Interviewer: What surface of the target does this binder cover?

Designer: The target is the [ribosomal protein bS18]-alanine N-acetyltransferase from Clostridium. The binder, a nanobody, covers a patch of strands and neighbouring loops that mixes aromatic, aliphatic and charged side chains. Every structure and outcome here comes from a prediction, with no assay behind it.

Interviewer: Here are the sequences, numbered sequentially along each chain rather than by an antibody scheme.

Target: MDNLSVENINENNIFGIEEISELSFHSPWSLESIKKELSNSYANYVVLKLQDKHIGFAGAWVIFDEAHITNIAIHPNYRGLGYSHIIMDALLEKCKNAGANSMTLEVRASNIAAQKLYEGYGFKVEGIRKNYYDNPKEDGYIMWKYDI

Starting nanobody: QVQLVESGGGLVQAGDSLRLSCAASGRTSSRSVMGWFRQALGKEREFVAVINGSGSRTYYTDSVKGRFTISRDNAKNTVYLQMNSLKPEDTAVYYCARRDRGPLYWFLQGDGVDYWGQGTQVTVSS

The predicted pose of the binder on its target:
């Protein structure tokens, strides 16, 4: 099995997170904000590495028994290859180990691919936040998965 | 309808203790998350403490950890904030908050609060 690994967030892989975030989000976190997650006691981040390249990351805050996904992204050059399932599995296991028994996220109403991925993991839409997203303005669906 | 009424605020000296109470009326739920926020003059409202429905888990903002204790008595439908070793920086209006629905993450940001109390003033003089 050639050099695919899952890492916790660390002093070295924050630069890979920054690159992937810049390529993936309209309003990416600054490097400084990413560094703060290293010391954030609620934060649970996983980074996917192929060979020497960071190709995806995901994170959640776990408070009490609830996980809230903050970010999930795959480097554009590695999308559509099944890596999203690897990173989702890793995030779920990390949050379960951190004491979560439920998980929630927001997703753009127009992002059907992400919604189908989450539905395959047992997430269901349970609410709508009108105009939650900017650029463009768009509703956000609130999805929940229980009994993790 | 749910109403939250805070009490126990006042003027105290640095180092003193106060105990705030939040009496809830209307629909009760032992599963509701309850918390305290505060707003100092000229500042945004900030999270202070949160307790889960059973009372078994609590979380605090760093500046009050070790000095403040949140607790609840579900039989009285009341939440408490014991504030020890008070500092002038603790001066604020303190608000009780309740979350019935939505992510806890939003609640801690003050964004997913289903019910707010009217507030009680705490003033800590040096």
């Amino acid at each position: 099995m050639d050099n695919l690994s899952v890492e916790n967030i660390n002093e070295n892989n924050i630069f890979g997170i920054e690159e992937i975030s810049e390529l993936s989000f309209h309003s990416p976190w600054s490097l400084e904000s990413i560094k703060k997650e290293l010391s954030n006691s609620y934060a649970n981040y996983v980074v996917l590495k192929l060979q020497d390249k960071h190709i995806g990351f995901a994170g959640a805050w776990v408070i009490f028994d609830e996980a809230h996904i903050t970010n999930i992204a795959i480097h554009p050059n590695y999308r559509g290859l099944g890596y999203s399932h690897i990173i989702m599995d890793a995030l779920l296991e990390k949050c379960k180990n951190a004491g979560a028994n439920s998980m929630t996220l927001e997703v753009r109403a127009s992002n059907i691919a992400a919604q189908k991925l989450y539905e395959g993991y047992g997430f269901k839409v349970e609410g709508i936040r009108k105009n939650y997203y900017d650029n463009p303005k768009e509703d956000g669906y609130i999805m929940w998965k229980y009994d993790i | 309808q749910v109403q939250l009424v805070e009490s126990g605020g006042g003027l105290v000296q640095a180092g003193d203790s106060l105990r705030l109470s939040c009496a809830a009326s209307g629909r009760t739920s032992s599963r509701s998350v309850m918390g305290w926020f505060r707003q100092a003059l000229g500042k945004e409202r900030e999270f202070v403490a949160v307790i889960n429905g059973s009372g078994s888990r609590t979380y605090y903002t760093d500046s009050v950890k070790g000095r403040f204790t949140i607790s609840r008595d579900n039989a009285k439908n009341t939440v408490y904030l014991q504030m020890n070793s008070l500092k002038p920086e603790d001066t604020a209006v303190y608000y009780c908050a309740r979350r019935d629905r939505g992510p806890l993450y939003w609640f801690l940001q003050g964004d997913g609060v289903d019910y707010w109390g009217q507030g009680t003033q705490v003033t800590v003089s040096s």

The first step changes the binder's serine 29 to phenylalanine, tyrosine 59 to aspartate and aspartate 111 to serine. Does it bind worse?

Designer: No, it's predicted to bind better, and it becomes the parent sequence. In CDR2, Tyr59 lies against the target's Tyr42 and Phe64, while Asp59 keeps only Phe64. Positions 29 and 111 make no steady contact before or after, so the contacts don't explain the gain.

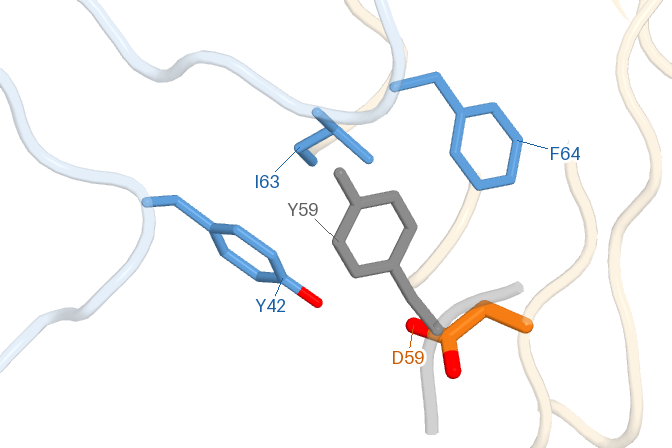
Tyrosine 59 to aspartate near the target's Tyr42, Ile63 and Phe64, with the old side chain gray, the new one orange and target residues blue. Here and below, any dashes link polar atoms that lie close in one sampled model; the text follows the consensus of the predictions, so the two can differ.

Interviewer: How do proline 103 to arginine and tryptophan 106 to aspartate, both in CDR3, compare with the parent sequence?

Designer: They probably outperform it by far, and both are carried forward. Pro103 touches the target's His68. Arg103 also reaches its Thr104, Ile142 and Trp144 and forms a salt bridge with its Glu106, despite lying near the positive Arg129. The binder's position 106 trades packing on the target's Trp61 and His68 for a salt bridge to that arginine. The pose shifts, and the binder's Leu104 gains a backbone hydrogen bond to the target's Glu66. Charge pairing plausibly helps, though neither substitution is isolated.

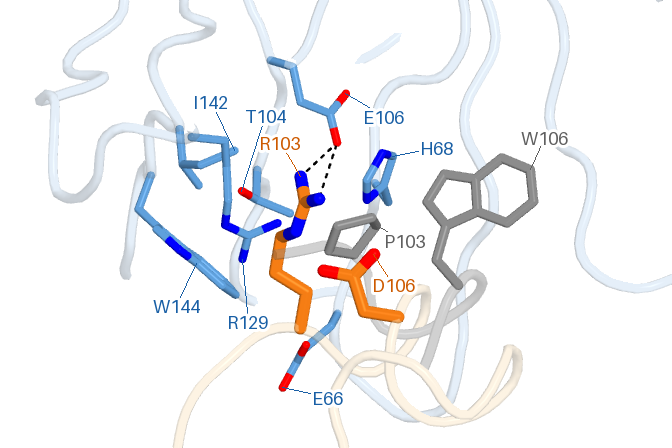
Proline 103 to arginine and tryptophan 106 to aspartate near the target's His68, Glu106 and Arg129.

Interviewer: After glycine 102 to asparagine, leucine 104 to phenylalanine and leucine 108 to aspartate, is binding more or less avid?

Designer: Much less avid, the model suggests, and it finds no reliable pose. In the parent sequence, Gly102 only grazes the target's Glu66, but Leu104 rests on its Ile63, Phe64 and Glu66, and Leu108 on its Tyr42 and Ile63. A bulkier ring or a charge may fit that largely hydrophobic patch poorly.

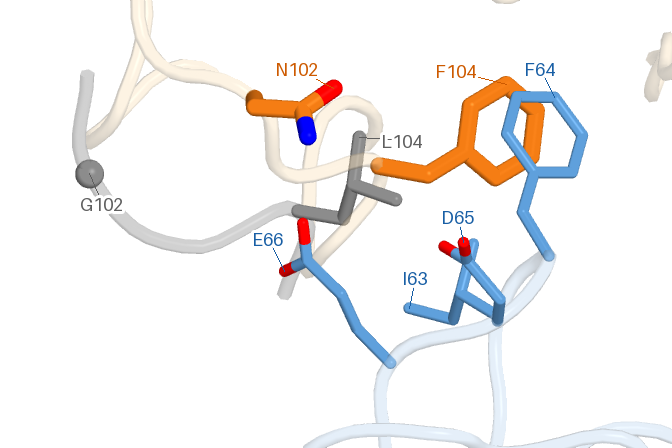
Glycine 102 to asparagine and leucine 104 to phenylalanine, overlaid on the parent pose near the target's Ile63, Phe64 and Glu66.

Interviewer: Is arginine 57 to lysine with leucine 104 to tryptophan and tyrosine 105 to leucine a gain, a loss or neutral?

Designer: A large predicted loss, with no dependable placement. The parent's Arg57 lies on the target's Phe64, and its Tyr105 on Trp61 and His68. Leucine gives up that aromatic packing, while tryptophan may crowd the space Leu104 fills.

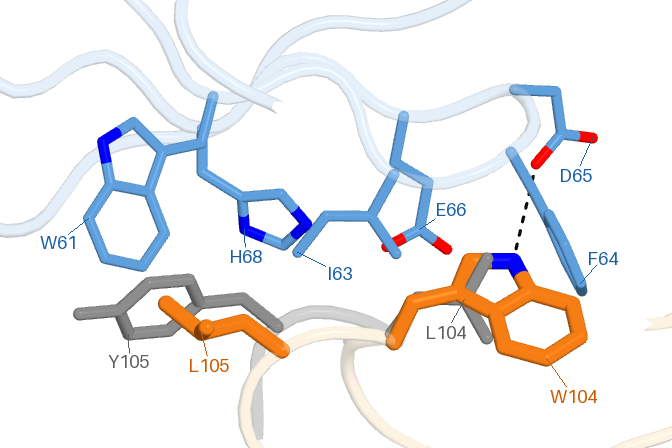
Leucine 104 to tryptophan and tyrosine 105 to leucine near the target's Trp61, Ile63, Phe64 and His68.

Interviewer: Does arginine 103 to tryptophan with leucine 108 to alanine improve binding, or is it a liability?

Designer: It's a serious liability in the prediction, and the binding position is uncertain. Tryptophan cannot form a salt bridge with the target's Glu106, and alanine offers Tyr42 and Ile63 little to pack against. Either could be responsible.

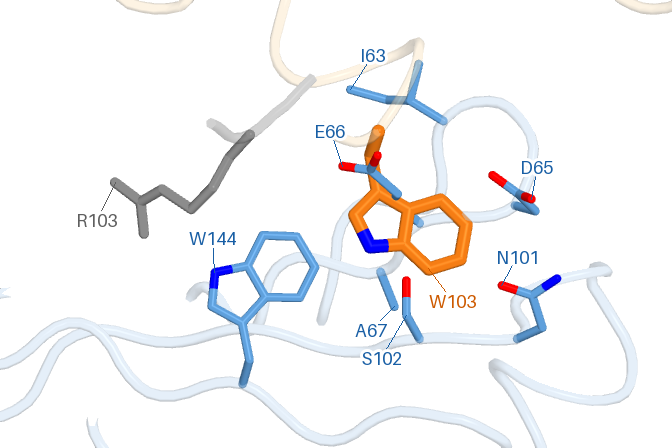
Arginine 103 to tryptophan, overlaid on the parent pose near the target's Asp65, Glu66 and Trp144.

Interviewer: Is binding worse with arginine 57 to tyrosine, arginine 99 to lysine and glycine 102 to proline?

Designer: Yes, it's predicted to be far worse, without a trustworthy pose. The parent's Arg57 covers the target's Phe64, and its Arg99 forms a salt bridge with Glu66. Lysine keeps the charge but may not reach as well, and proline may constrain CDR3.

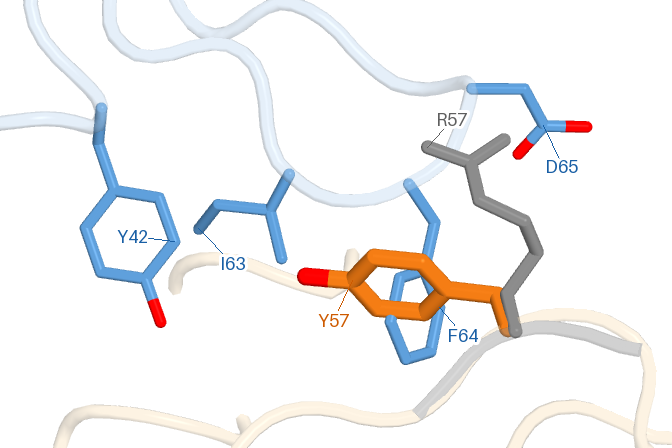
Arginine 57 to tyrosine, overlaid on the parent pose near the target's Phe64 and Asp65.

Interviewer: How would you evaluate valine 50 to isoleucine, glycine 102 to asparagine and glutamine 109 to methionine?

Designer: This variant probably outperforms the parent sequence, and it takes its place. Ile50, like valine, sits on the target's Phe64, now joined by the binder's Val33. Gln109 only brushes the target's Trp61, whereas Met109 packs against it, as Leu108 now does. Fuller hydrophobic cover is a plausible reason. Asn102 has no steady contact, and its presence here suggests it wasn't the main trouble earlier.

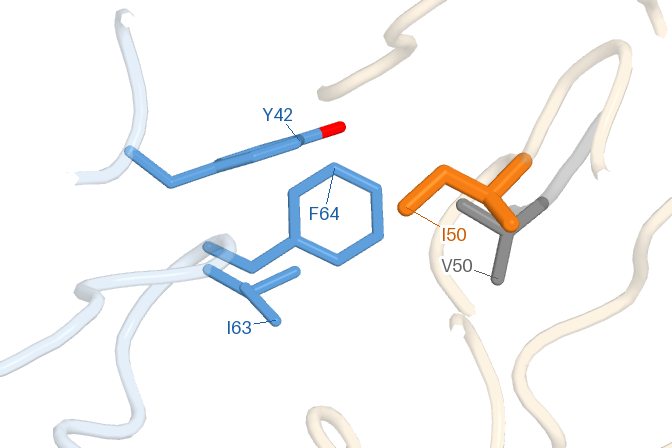
Valine 50 to isoleucine near the target's Tyr42, Ile63 and Phe64.

Interviewer: What happens to binding after isoleucine 50 to valine, arginine 57 to serine and tyrosine 105 to serine?

Designer: It's predicted to be much less avid. Val50 and Ser57 still touch the target's Phe64, but Ser105 keeps only His68 and loses Trp61. The binder's Val33 also leaves Phe64, and its Arg103 leaves Ile142 and Trp144. The smaller side chains seem to loosen the wider interface.

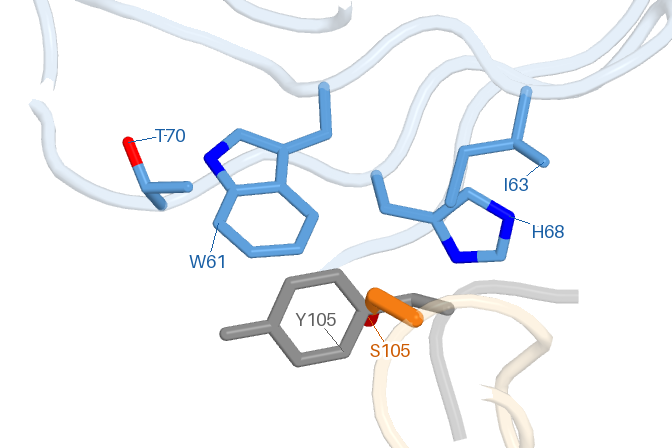
Tyrosine 105 to serine near the target's Trp61 and His68.

Interviewer: How would you label threonine 58 to valine, tyrosine 105 to aspartate and aspartate 106 to asparagine?

Designer: As a large computed loss, with no credible pose. In this parent sequence, Thr58 only skims the target's Phe64, and Asp106 its His68 and Arg129. I therefore suspect position 105 most, where a small charged group replaces the ring against the target's Trp61 and His68.

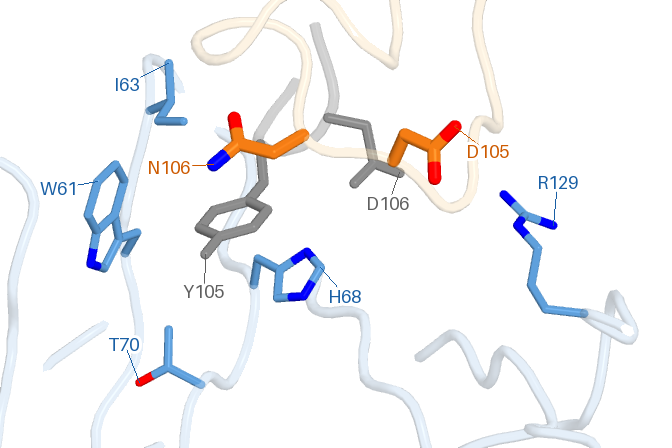
Tyrosine 105 to aspartate and aspartate 106 to asparagine, overlaid on the parent pose near the target's Trp61, His68 and Arg129.

Interviewer: Do isoleucine 51 to valine, asparagine 52 to arginine and leucine 104 to tyrosine help or hurt?

Designer: They're a predicted liability. Tyr104 preserves leucine's contacts, so a ring can fit there. Arg52 stays on the target's Phe64 and adds a salt bridge to its Asp65, and the binder's Asp62 gains a hydrogen bond to the target's Ser41. Position 51 loses only a faint touch on Phe64. However, the binder's Arg99 loses its bridge to Glu66 and its Val33 leaves Phe64, which may outweigh the additions.

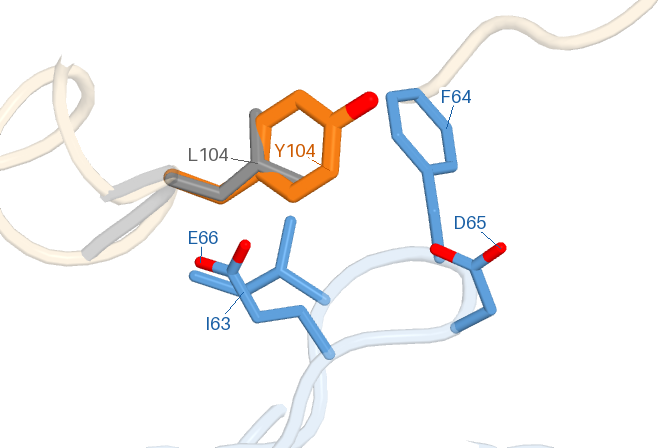
Leucine 104 to tyrosine near the target's Ile63, Phe64 and Glu66.

Interviewer: Does the variant with asparagine 52 to aspartate, arginine 103 to glutamate and methionine 109 to tyrosine bind worse?

Designer: Yes, far worse by prediction, and no convincing pose emerges. Glu103 would put a negative charge beside the target's Glu106, where arginine forms a salt bridge. The other substitutions could also disturb packing on the target's Phe64 and Trp61.

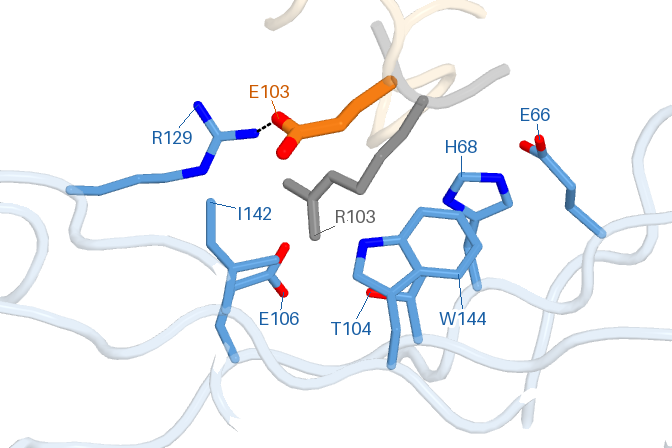
Arginine 103 to glutamate near the target's His68, Glu106 and Arg129.

Interviewer: How do arginine 103 to tyrosine, leucine 104 to glycine and leucine 108 to isoleucine compare?

Designer: They probably underperform the parent sequence by a wide margin, and the pose is unresolved. Tyrosine lacks the charge that pairs with the target's Glu106, glycine leaves no side chain for its Ile63 and Phe64, and isoleucine changes the shape facing its Tyr42, Trp61 and Ile63.

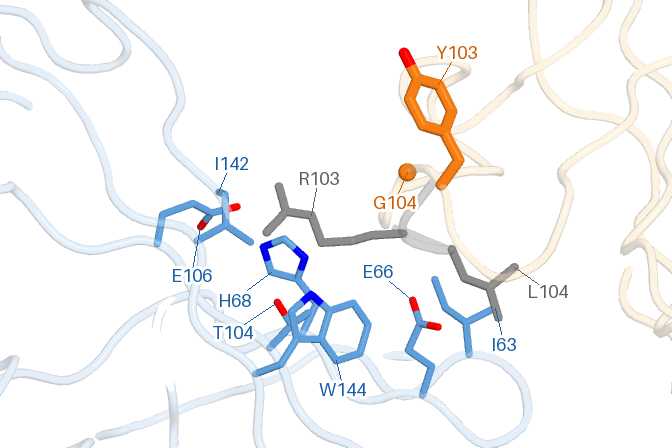
Arginine 103 to tyrosine and leucine 104 to glycine, overlaid on the parent pose near the target's Ile63, Glu66 and Glu106.

Interviewer: After isoleucine 50 to valine and aspartate 59 to methionine, is binding more or less avid?

Designer: Less avid, the prediction suggests. Val50 still meets the target's Phe64. Met59 lies on its Tyr42 and Ile63, and the binder's Phe47 also reaches Tyr42, but the hydrogen bond Asp59 makes to that tyrosine in this parent sequence is gone. The binder's Arg103 also stops packing on the target's Glu106. The extra hydrophobic contact apparently doesn't compensate.

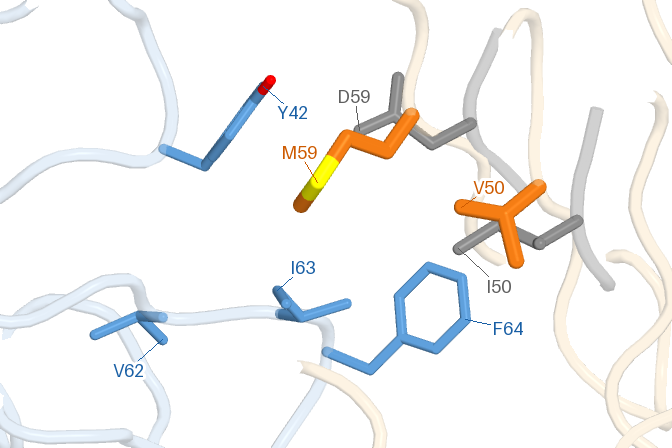
Aspartate 59 to methionine and isoleucine 50 to valine near the target's Tyr42, Ile63 and Phe64.

Interviewer: Is tyrosine 105 to arginine with aspartate 106 to asparagine a gain, a loss or neutral?

Designer: A large modelled loss, despite new contacts. Arg105 retains the target's Trp61 and His68 and adds Thr70, while Asn106 hydrogen-bonds to the target's Glu106 and the binder's Asn102 to its Arg129. But the binder's Arg103 rearranges and leaves Trp144, and its Val33 leaves Phe64. A flexible charged chain may replace the tyrosine ring poorly, though the contacts don't fully explain the drop.

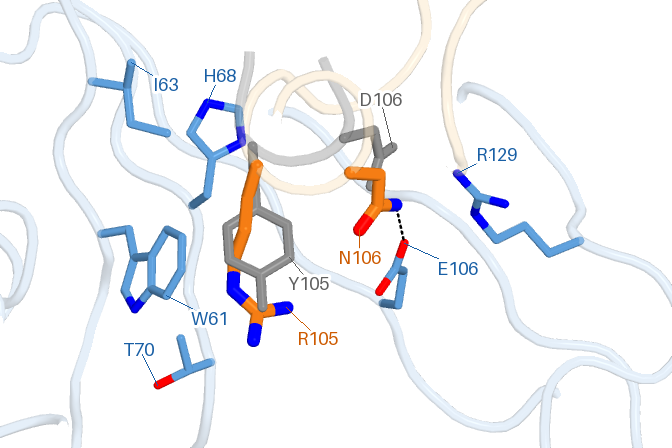
Tyrosine 105 to arginine and aspartate 106 to asparagine near the target's Trp61, His68, Thr70 and Glu106.

Interviewer: Are arginine 57 to proline and leucine 104 to proline an improvement or a liability?

Designer: A severe predicted liability, with no reliable docking. Both original side chains rest on the target's Phe64. Proline restricts the backbone and lacks an amide hydrogen, which could disrupt the hydrogen bond between position 104 and the target's Glu66.

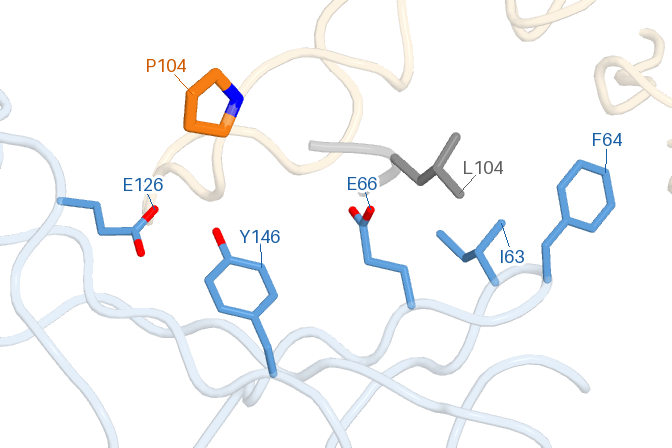
Leucine 104 to proline, overlaid on the parent pose near the target's Ile63, Phe64 and Glu66.

Interviewer: Is binding worse with threonine 58 to aspartate, arginine 103 to lysine and tyrosine 105 to phenylalanine?

Designer: Yes, it's expected to be far worse. Position 58 still only grazes the target's Phe64, and Phe105 keeps Trp61 and His68. Lys103 retains the bridge to the target's Glu106 and hydrogen-bonds to its Thr104, but no longer packs on Glu106, Ile142 or Trp144. The binder's Val33 also leaves Phe64. Arginine's broad, flat tip may matter beyond its charge, though the other substitutions could contribute.

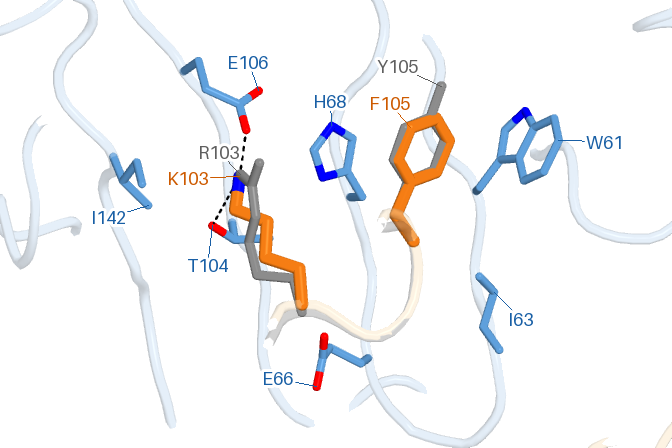
Arginine 103 to lysine and tyrosine 105 to phenylalanine near the target's Trp61, His68, Glu106 and Ile142.

Interviewer: Which design comes out best overall?

Designer: The one from the seventh step, which carries Phe29, Ile50, Asp59, Asn102, Arg103, Asp106, Met109 and Ser111. It's predicted to bind far better than the start, with a confidently modelled interface.

Final nanobody: QVQLVESGGGLVQAGDSLRLSCAASGRTFSRSVMGWFRQALGKEREFVAIINGSGSRTDYTDSVKGRFTISRDNAKNTVYLQMNSLKPEDTAVYYCARRDRNRLYDFLMGSGVDYWGQGTQVTVSS

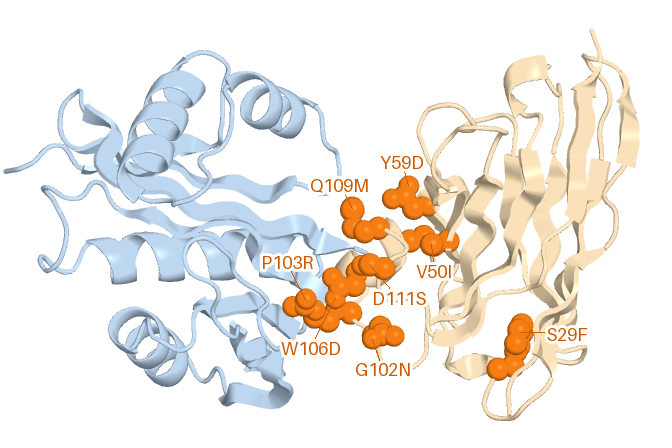
The final complex, with the target pale blue, the binder pale orange and the side chains that differ from the start as orange spheres.

Interviewer: What does this target want from a binder?

Designer: The predictions favor close cover of its exposed hydrophobic residues. The binder's Val33, Ile50, Asn52, Arg57 and Leu104 surround the target's Phe64, while Tyr105, Leu108 and Met109 cover its Trp61. They also favor well-placed polar partners: Asp59 for the target's Tyr42, Arg99 and the Leu104 backbone for its Glu66, and Arg103 for its Glu106, with that arginine also lying across His68, Ile142 and Trp144.

They disfavor variants that replace the binder's Arg103, Leu104 or Tyr105, shrink or charge Leu108, or put proline at 57, 102 or 104. A new salt bridge or hydrogen bond seems a poor trade when established contacts go with it. Since every step combines substitutions, these preferences for individual positions remain inferences.